# Sequence changes in a 68-residue minibinder against the lipopolysaccharide export protein LptA

Glu81 is the most distinctive residue of this site: an acidic side chain on a β-strand, with the basic residues Arg72, Lys79 and Lys80 nearby and hydrophobic Ile70, Val83 and Leu113 around it. It belongs to the target, LptA from Pasteurellaceae, a periplasmic protein that helps carry lipopolysaccharide to the outer membrane. The structures and outcomes below are all computed, resting on a model's judgement of each interface; nothing was measured.

Target sequence: MKLVSNKILFLATMVLASSSAFALKDDVNQPINIVSDNQSLDMEKSVVTFTDNVVITQGSIVIKANKVVITRPAEKSGKKETVEAFGTPVTFHQQLDNGKPVDGKANKVHYDLGNEFLTLTNNAELKQLDSKINGSVITYDVKKQQLKANGNGKSRVTTVLIPSQLQQAKGK

Starting binder sequence: DKIIHFKNGASSEFGAFVAQYLQYRRNGGDPRDRERLREMARSSDPETAEILRKFLRPWSNDFYKLLQ

Predicted complex (target, then binder):
Amino acid sequence: MKLVSNKILFLATMVLASSSAFALKDDVNQPINIVSDNQSLDMEKSVVTFTDNVVITQGSIVIKANKVVITRPAEKSGKKETVEAFGTPVTFHQQLDNGKPVDGKANKVHYDLGNEFLTLTNNAELKQLDSKINGSVITYDVKKQQLKANGNGKSRVTTVLIPSQLQQAKGK
Amino acid sequence: DKIIHFKNGASSEFGAFVAQYLQYRRNGGDPRDRERLREMARSSDPETAEILRKFLRPWSNDFYKLLQ
């Protein structure tokens, strides 16, 4: 009895700590962090380049690439910044609110920061548990948690959508 | 045509500042994000702080002046 009570209290504490840290984290509301071996700023073109061992994080979102290019729009253009990642492959990882991982890869990734919209291009693959989607282009809407994939005419898109695993309740 | 290179390898300060800038842009110019950018620039060594201010200048001359 005493050992069972201690184990239950210990497990409850770990669950609350994990749930508190994870459940209170909304990936889109977390800080974005970028690290790399080499960095440059082109002041005239308003382009930032991160090169070699590039890691971008936002909450549970992790992107790894060989090169990342951030393009800033002209002042007062109304346009949003873009982030492009290049690699062989670029990799993407996210844990959804249900605890299940989403993993992806492609040779190019485009992130629209304003719309929080990911596009995986060229040899794109997205995997969740035993489900795998391959295509020439895969898009993921982070806000809507909506996945779309297109083939290229040479290989079929293998699509297994498990809405409860890919979609998150977002204010219902 | 000036390109600034970071010769001492990865600079976590520049990456963090660029990331915070992208957050500020995504959040539509929230004053809390702006103050965080100002504090990050102010708490950096003088050479790094100047690079961070130069990063902002092509985008927003007004915001660049606020960090001086």

The starting binder meets the target in three places. Its first strand, around Ile3 to Phe6, runs along target residues Gln39 to Met43 and pairs with them through backbone hydrogen bonds. Helix 1 crosses the strands carrying target Ile32, Phe50, Ile70 and Glu81. Helix 3 covers target Leu41, Met43, Val48 and Arg72. Each round below mutates the working design, which is the best-ranked version so far.

## 1. A16G/Q23V/K54R

Two of these mutations are on helix 1 and one is on helix 3. Together they rank about the same as the starting design, which stays the working design. Binder Ala16 only grazes target Asn33 and Ile34, and Gly16 does much the same, reaching Ile32 as well. Gln23 lies lightly against target Gln30, Ile32 and Gln58, while Val23 keeps only the touch on Ile32. Lys54 and its replacement Arg54 both rest on target Met43. The flat result is plausible because the first two sites make light contacts and the third keeps its positive charge.

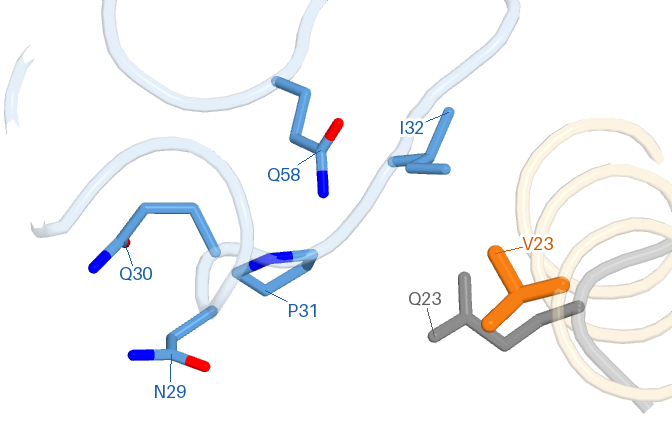
Close-up of Q23V near target Asn29, Gln30, Pro31, Ile32 and Gln58, with the old side chain in gray, the new one in orange and the target residues in blue. Each close-up shows one of several predicted models, with close polar atoms joined by dashes; only those that persist from model to model count as bonds in the text.

## 2. R25I

This single mutation on helix 1 is less likely to bind than the working design, by the model, and is not carried forward. Binder Arg25 forms a salt bridge with target Glu81, lies against it, and hydrogen-bonds through its side chain to the backbone of target Lys79. For Ile25 the model gives no reliable contacts. The likely reason is charge: isoleucine cannot answer the acid of Glu81.

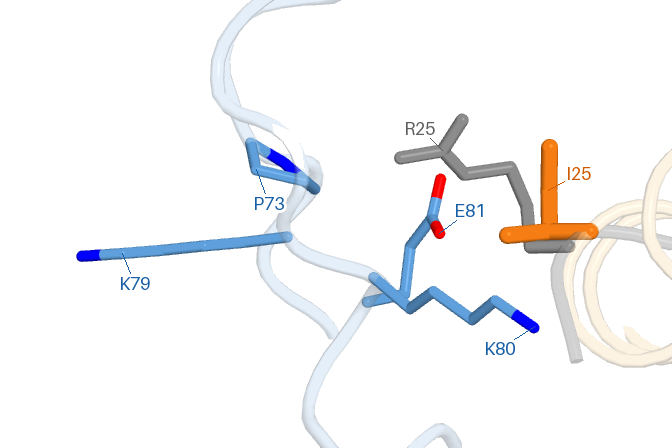
Close-up of R25I near target Pro73, Lys79, Lys80 and Glu81.

## 3. F6I

Residue 6 follows the binder's first strand, in a loop. Here isoleucine outperforms phenylalanine in silico, and F6I enters the working design. The backbone-to-backbone hydrogen bond with target Gln39 is present before and after. Phe6 lies against both Gln39 and Ser40, whereas Ile6 touches only Gln39. The contacts therefore shrink and do not account for the gain, though a smaller hydrophobic group may simply be less out of place beside two polar residues.

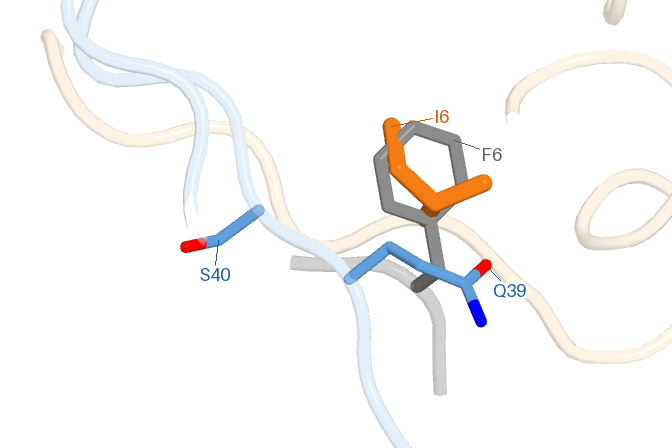
Close-up of F6I near target Gln39 and Ser40.

## 4. H5R/S11L/Y21R

One mutation is on the first strand and two are on helix 1. The triple mutant ranks far worse than the working design and is dropped. Position 5 skims target Gln39 and Ser40 either way. Leu11 gains contact with Gln39, including a hydrogen bond from its own backbone. Tyr21 touches target Arg72 and Glu81 and hydrogen-bonds to the latter; Arg21 makes a salt bridge with Glu81 but brings like charge close to Arg72. Neighboring binder Arg25 loses its contact with Glu81 and its hydrogen bonds to Lys79 and Lys80. A second arginine may be competing for the same acid, although the round cannot separate the three mutations.

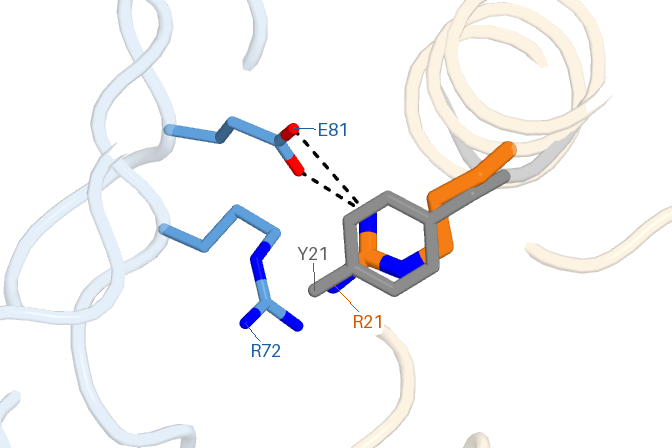
Close-up of Y21R near target Arg72 and Glu81.

## 5. K2R/F14Q/P58Y

These mutations fall in the N-terminal loop, helix 1 and helix 3. The combination is far less likely to bind than the working design, by the model, and is set aside. Arg2 keeps the backbone pairing with target Met43 and stays against Glu44, but the salt bridge that Lys2 made with Glu44 is gone. Phe14 covers target Gln39, Val48 and Phe50; Gln14 merely brushes Gln39. Tyr58 still lies on Met43 and adds hydrogen bonds to the Met43 backbone and to Ser46. Elsewhere, Leu22, Gln23 and Trp59 pick up contacts, while Tyr21 loses Arg72 and Glu81. A polar glutamine facing Val48 and Phe50 is a plausible contributor to the drop, but not an isolated one.

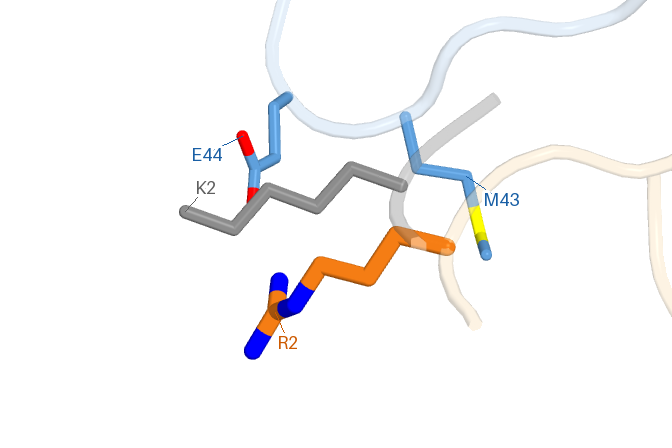
Close-up of K2R near target Met43 and Glu44.

## 6. F55L

Position 55 is on helix 3. With leucine there, the design underperforms the working design in silico, so phenylalanine stays. Phe55 spans target Leu41, Val48 and Arg72, and its backbone hydrogen-bonds to Arg72. Leu55 holds on to Leu41 alone. Trp59 gains contact with Arg72, but Tyr21 loses it, and Ser60 loses a hydrogen bond to target Glu75. Leucine is probably too small to cover the area the aromatic ring does.

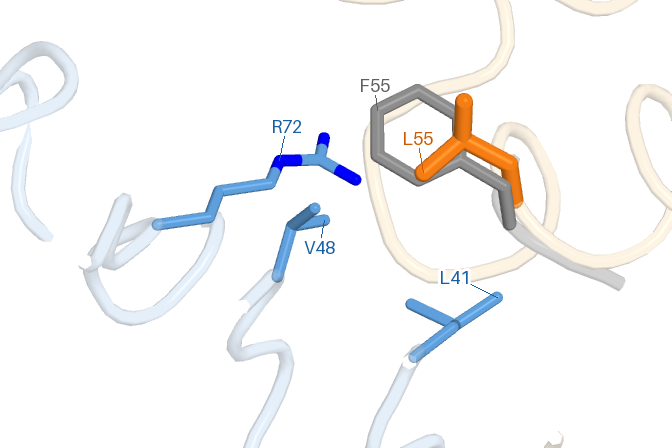
Close-up of F55L near target Leu41, Val48 and Arg72.

## 7. R25A

This round returns to the helix 1 position facing Glu81, now with alanine. The mutant ranks worse than the working design, and Arg25 is kept. Ala25 still touches target Glu81, but the salt bridge is gone, as are the hydrogen bonds to Lys79 and Lys80. Some neighbors compensate: Val18 reaches target Val48, Tyr21 hydrogen-bonds to Arg72, and Leu22 exchanges Glu81 for Val83. These gains do not restore the predicted rank. As with isoleucine, the missing positive charge is the simplest explanation.

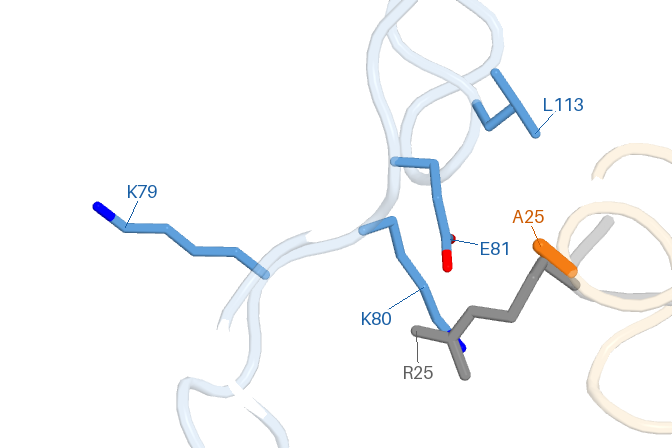
Close-up of R25A near target Lys79, Lys80, Glu81 and Leu113.

## 8. K2G/V18T/R57N

The three sites are in the N-terminal loop, helix 1 and helix 3. Together the mutations rank far worse than the working design, which is unchanged. Lys2 pairs with the backbone of target Met43 and forms a salt bridge with Glu44, Val18 sits against Phe50, and Arg57 lies on Met43. None of the three replacements has a contact the model places with confidence. Each new side chain gives up charge or hydrophobic character, which may explain the fall, but the round cannot say which loss matters most.

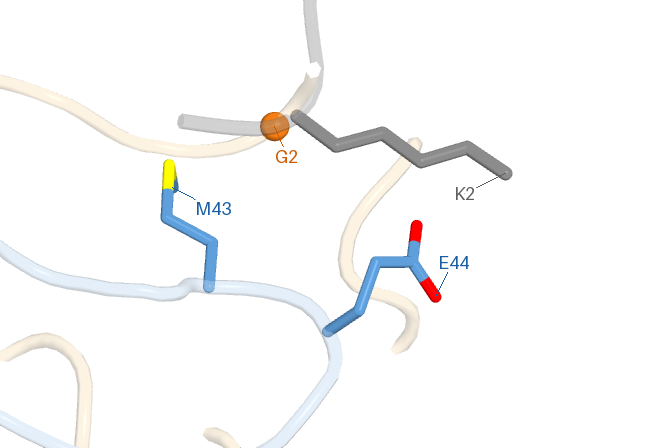
Close-up of K2G near target Met43 and Glu44.

## 9. A19G/S60D/N61P

One mutation is on helix 1, and the other two are neighbors at the start of helix 4. The trio is far more likely to bind than the working design, by the model, and all three are carried forward. Ala19 rests on target Ile32 and Ile34, which Gly19 only skims. Ser60 gives up its hydrogen bond to target Glu75 on becoming aspartate, and residue 61 has no steady target contact in either form. Nearby, Gln20 reaches Pro31, the Gln23 side chain hydrogen-bonds to the backbone of Val28, and the Pro58 backbone hydrogen-bonds to Arg72. Against that, Tyr21 loses Arg72 and Glu81, and Arg25 loses the Lys79 backbone. These mixed changes do not explain so large a gain, and no single mutation can be credited.

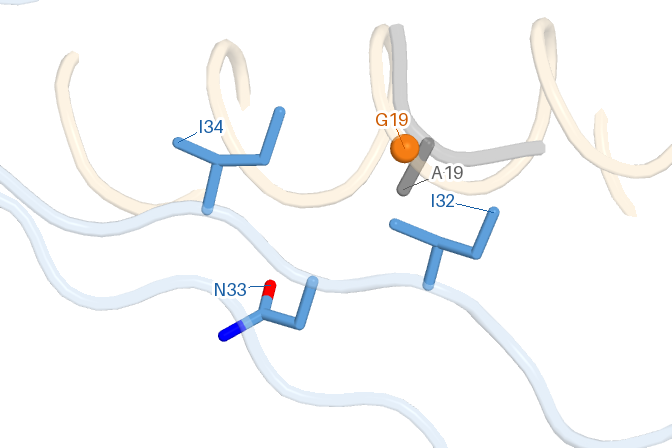
Close-up of A19G near target Ile32, Asn33 and Ile34.

## 10. K2A/G19A/F55A

This round touches the N-terminal loop, helix 1 and helix 3, and returns residue 19 to alanine. It ranks far worse than the working design and is rejected. Ala2 keeps the backbone pairing with target Met43 and touches Glu44. Ala19 regains Ile32, Asn33 and Ile34. Phe55 covers Leu41 and Val48, but Ala55 scarcely reaches Leu41. Contacts also vanish between Ile4 and Leu41, between Gln20 and Pro31, and between the Pro58 backbone and Arg72. Alanine is probably too small for position 55, in keeping with the leucine result, though the other two mutations may share in the loss.

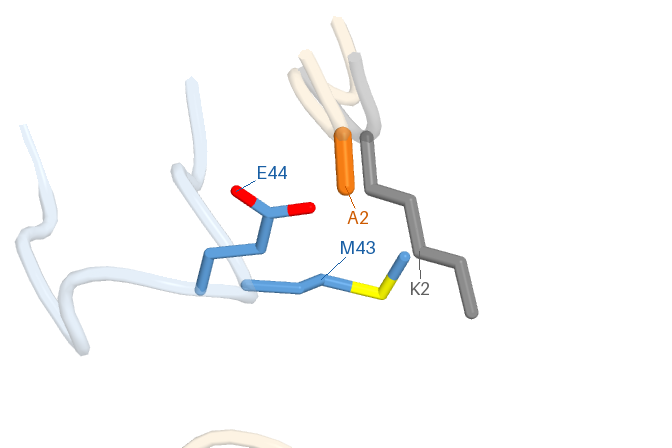
Close-up of K2A near target Met43 and Glu44.

## 11. L22V/K54L/F55M

One helix 1 mutation joins two on helix 3. The set underperforms the working design by a wide margin in silico and is discarded. Leu22 touches target Ile70 and Glu81; Val22 keeps Ile70 and trades Glu81 for Leu113. Leu54 stays on Met43, and Met55 still covers Leu41 and Val48. Tyr21 gains Arg72 and Val18 gains Val48, while Trp59 loses Thr71 and Glu81 and the Pro58 backbone loses its hydrogen bond to Arg72. The direct contacts are largely preserved, so they do not explain the size of the drop.

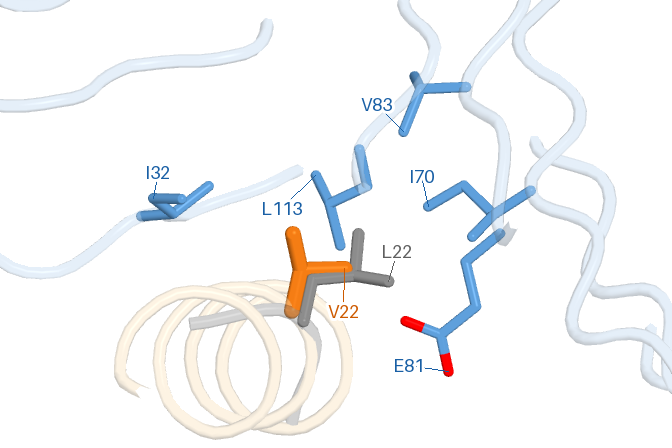
Close-up of L22V near target Ile32, Ile70, Glu81, Val83 and Leu113.

## 12. N8E/P58A/W59M

The first mutation is at the start of helix 1, the other two side by side on helix 3. Together they outperform the working design in silico, and all three are adopted. Asn8 grazes target Asp37, while Glu8 has no steady contact. Ala58 stays on Met43, keeps its backbone hydrogen bond to Arg72 and adds one to Ser46. Trp59 spreads over Ser46, Val47, Val48, Ile70, Thr71, Arg72 and Glu81; Met59 keeps all but Val47 and Glu81. Ser11 now hydrogen-bonds to Gln39, Tyr21 regains Glu81 and Arg57 reaches Met43, while Gln20 loses Pro31 and the Arg25 backbone loses Lys80. The extra backbone hydrogen bond at 58 may help, but the three mutations were not separated.

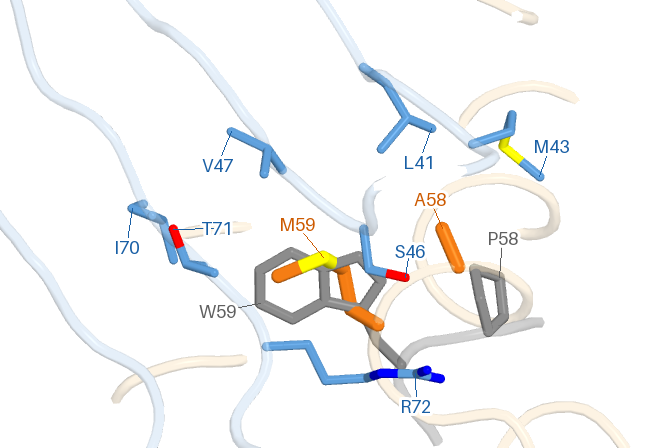
Close-up of W59M and P58A near target Leu41, Met43, Ser46, Val47, Ile70, Thr71 and Arg72.

## 13. M59F

Position 59 is tested again, this time alone and with an aromatic ring. Phenylalanine ranks about level with methionine, so the working design keeps Met59. Phe59 holds every contact that Met59 makes and adds target Leu41, Val47 and Glu81. That wider reach brings no predicted benefit; the patch seems to accept either large hydrophobic side chain.

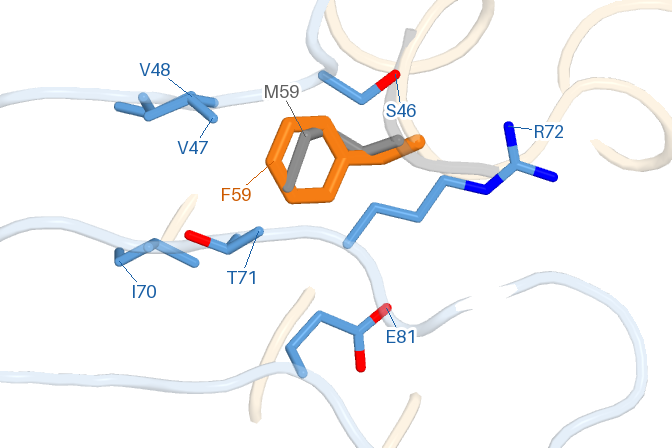
Close-up of M59F near target Ser46, Val47, Val48, Ile70, Thr71, Arg72 and Glu81.

## 14. H5Y/F14I/Q20M

One strand mutation is combined with two on helix 1. The result is far less likely to bind than the working design, by the model, and goes no further. Tyr5 settles against target Ser40, which His5 only skims. Ile14 loses Val48 and Phe50 and just grazes Gln39. Met20 keeps a light touch on Ile32 but leaves Pro31. Arg26 gains a hydrogen bond to Asn29, and Ser11 loses its bond to Gln39. Isoleucine is hydrophobic but smaller than phenylalanine and lacks its ring, so the lost cover over Val48 and Phe50 is a likely, though unproven, cause.

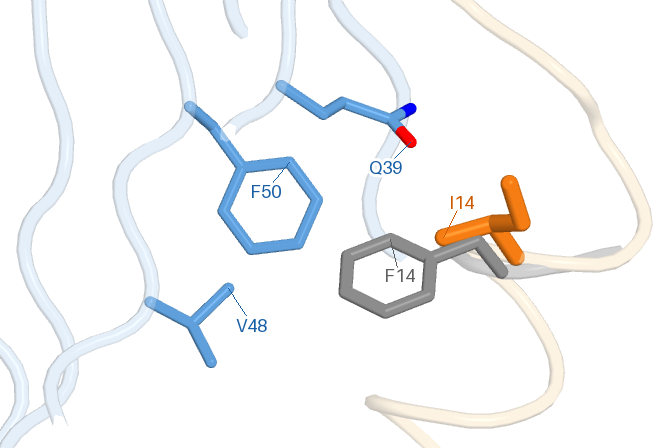
Close-up of F14I near target Gln39, Val48 and Phe50.

## 15. M59N

A polar side chain now takes position 59 on helix 3. The mutant ranks worse than the working design, and Met59 remains. Asn59 retains only a hydrogen bond from its backbone to target Arg72, and the contacts with Ser46, Val48, Ile70 and Thr71 disappear. Tyr21 also loses its hydrogen bond to Glu81 and its contact there. Asparagine is shorter and more polar than methionine, which suits a patch containing Val48 and Ile70 poorly.

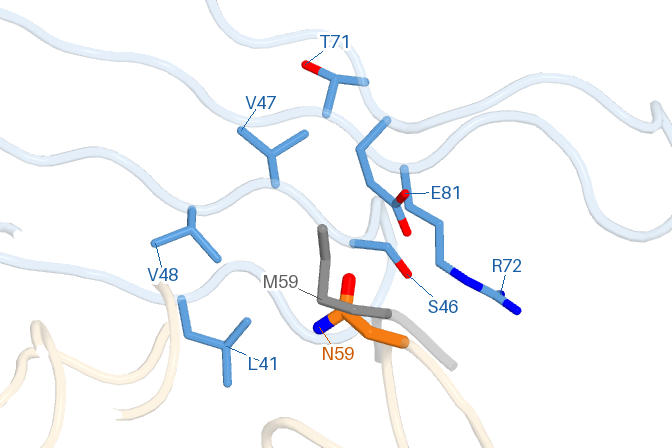
Close-up of M59N near target Leu41, Ser46, Val47, Val48, Thr71, Arg72 and Glu81.

## 16. L22F/R25E/M59G

Two helix 1 mutations accompany one on helix 3. The combination is less likely to bind than the working design, by the model, and is not kept. Phe22 leaves target Ile70 but touches Ile32, Glu81, Val83, Tyr111 and Leu113. Glu25 loses the salt bridge to Glu81, keeping only a backbone hydrogen bond to Lys80. Gly59 grazes Ser46, Arg72 and Pro73. Tyr21, Gln23 and Phe55 each gain a contact, while Ser11, Tyr21 and Arg26 lose bonds or contacts with Gln39, Glu81 and Glu116 respectively. Placing an acid opposite Glu81 is an obvious mismatch of charge, although the loss of the Met59 side chain may matter too.

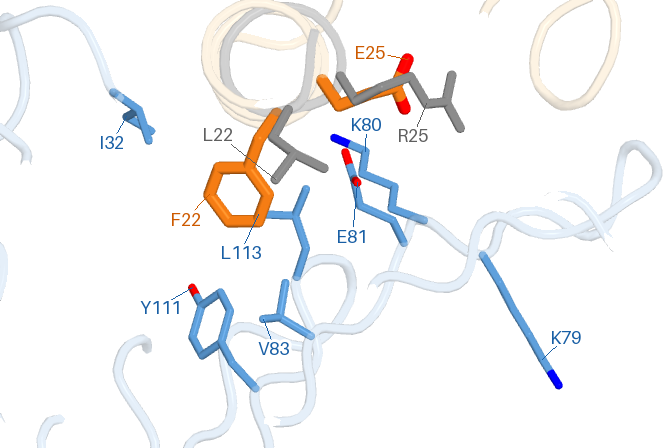
Close-up of L22F and R25E near target Ile32, Lys79, Lys80, Glu81, Val83, Tyr111 and Leu113.

## 17. G15F/L22M/A58G

Again two mutations are on helix 1 and one is on helix 3. The triple mutant ranks far worse than the working design, which stands. Phe15 presses against target Ile34, Val35, Ser36, Gln39 and Phe50, where Gly15 made only light contact. Met22 gains Ile32 and Leu113 but gives up Glu81 and Val83. Gly58 keeps its backbone hydrogen bond to Ser46 and loses both Met43 and Arg72. The Ala16 backbone also loses its bond to Asn33. A bulky ring in place of glycine may disturb how helix 1 sits, but the round does not isolate it.

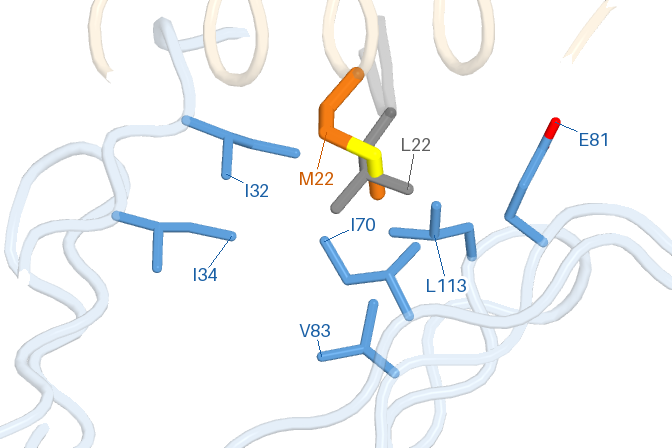
Close-up of L22M near target Ile32, Ile34, Ile70, Glu81, Val83 and Leu113.

## The design after the last round

The best-ranked design is the one reached in round 12, carrying F6I/N8E/A19G/P58A/W59M/S60D/N61P. By the model it is far more likely to bind than the starting design.

Final binder sequence: DKIIHIKEGASSEFGAFVGQYLQYRRNGGDPRDRERLREMARSSDPETAEILRKFLRAMDPDFYKLLQ

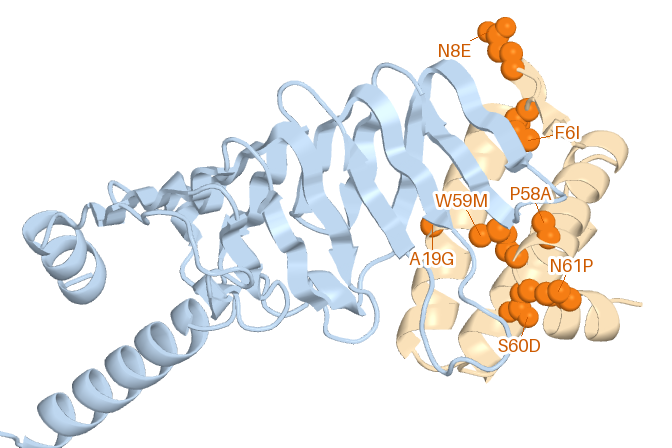
The whole final complex, with the target in pale blue, the binder in pale orange and the side chains that differ from the start as orange spheres.

## What this target wants from a binder

The predictions favor a strand that pairs with the backbone of target Gln39, Leu41 and Met43, with isoleucine rather than phenylalanine at position 6. Opposite Glu81 they favor a positive charge: Arg25 outranks both alanine and isoleucine in single swaps, and glutamate appears only in a losing combination.

Over the hydrophobic strands, position 55 calls for a full aromatic ring. Leucine alone ranks worse there, and alanine and methionine both fall in losing groups. Phe14 probably has a similar role over Val48 and Phe50, though its replacements were never tested alone. Position 59 wants a large hydrophobic side chain; methionine and phenylalanine are about equal, and asparagine is worse. Leu22 is best left alone on present evidence, since valine, phenylalanine and methionine all appear in losing combinations.

Small residues at 19 and 58 belong to improved designs, but their separate effects are unknown, as are those of the changes at 8, 60 and 61. The main things to avoid are losing the charge at 25, shrinking the ring at 55 and putting a polar group at 59. More contact is not a reliable guide by itself: F6I ranks better with less of it, and M59F gains nothing from more.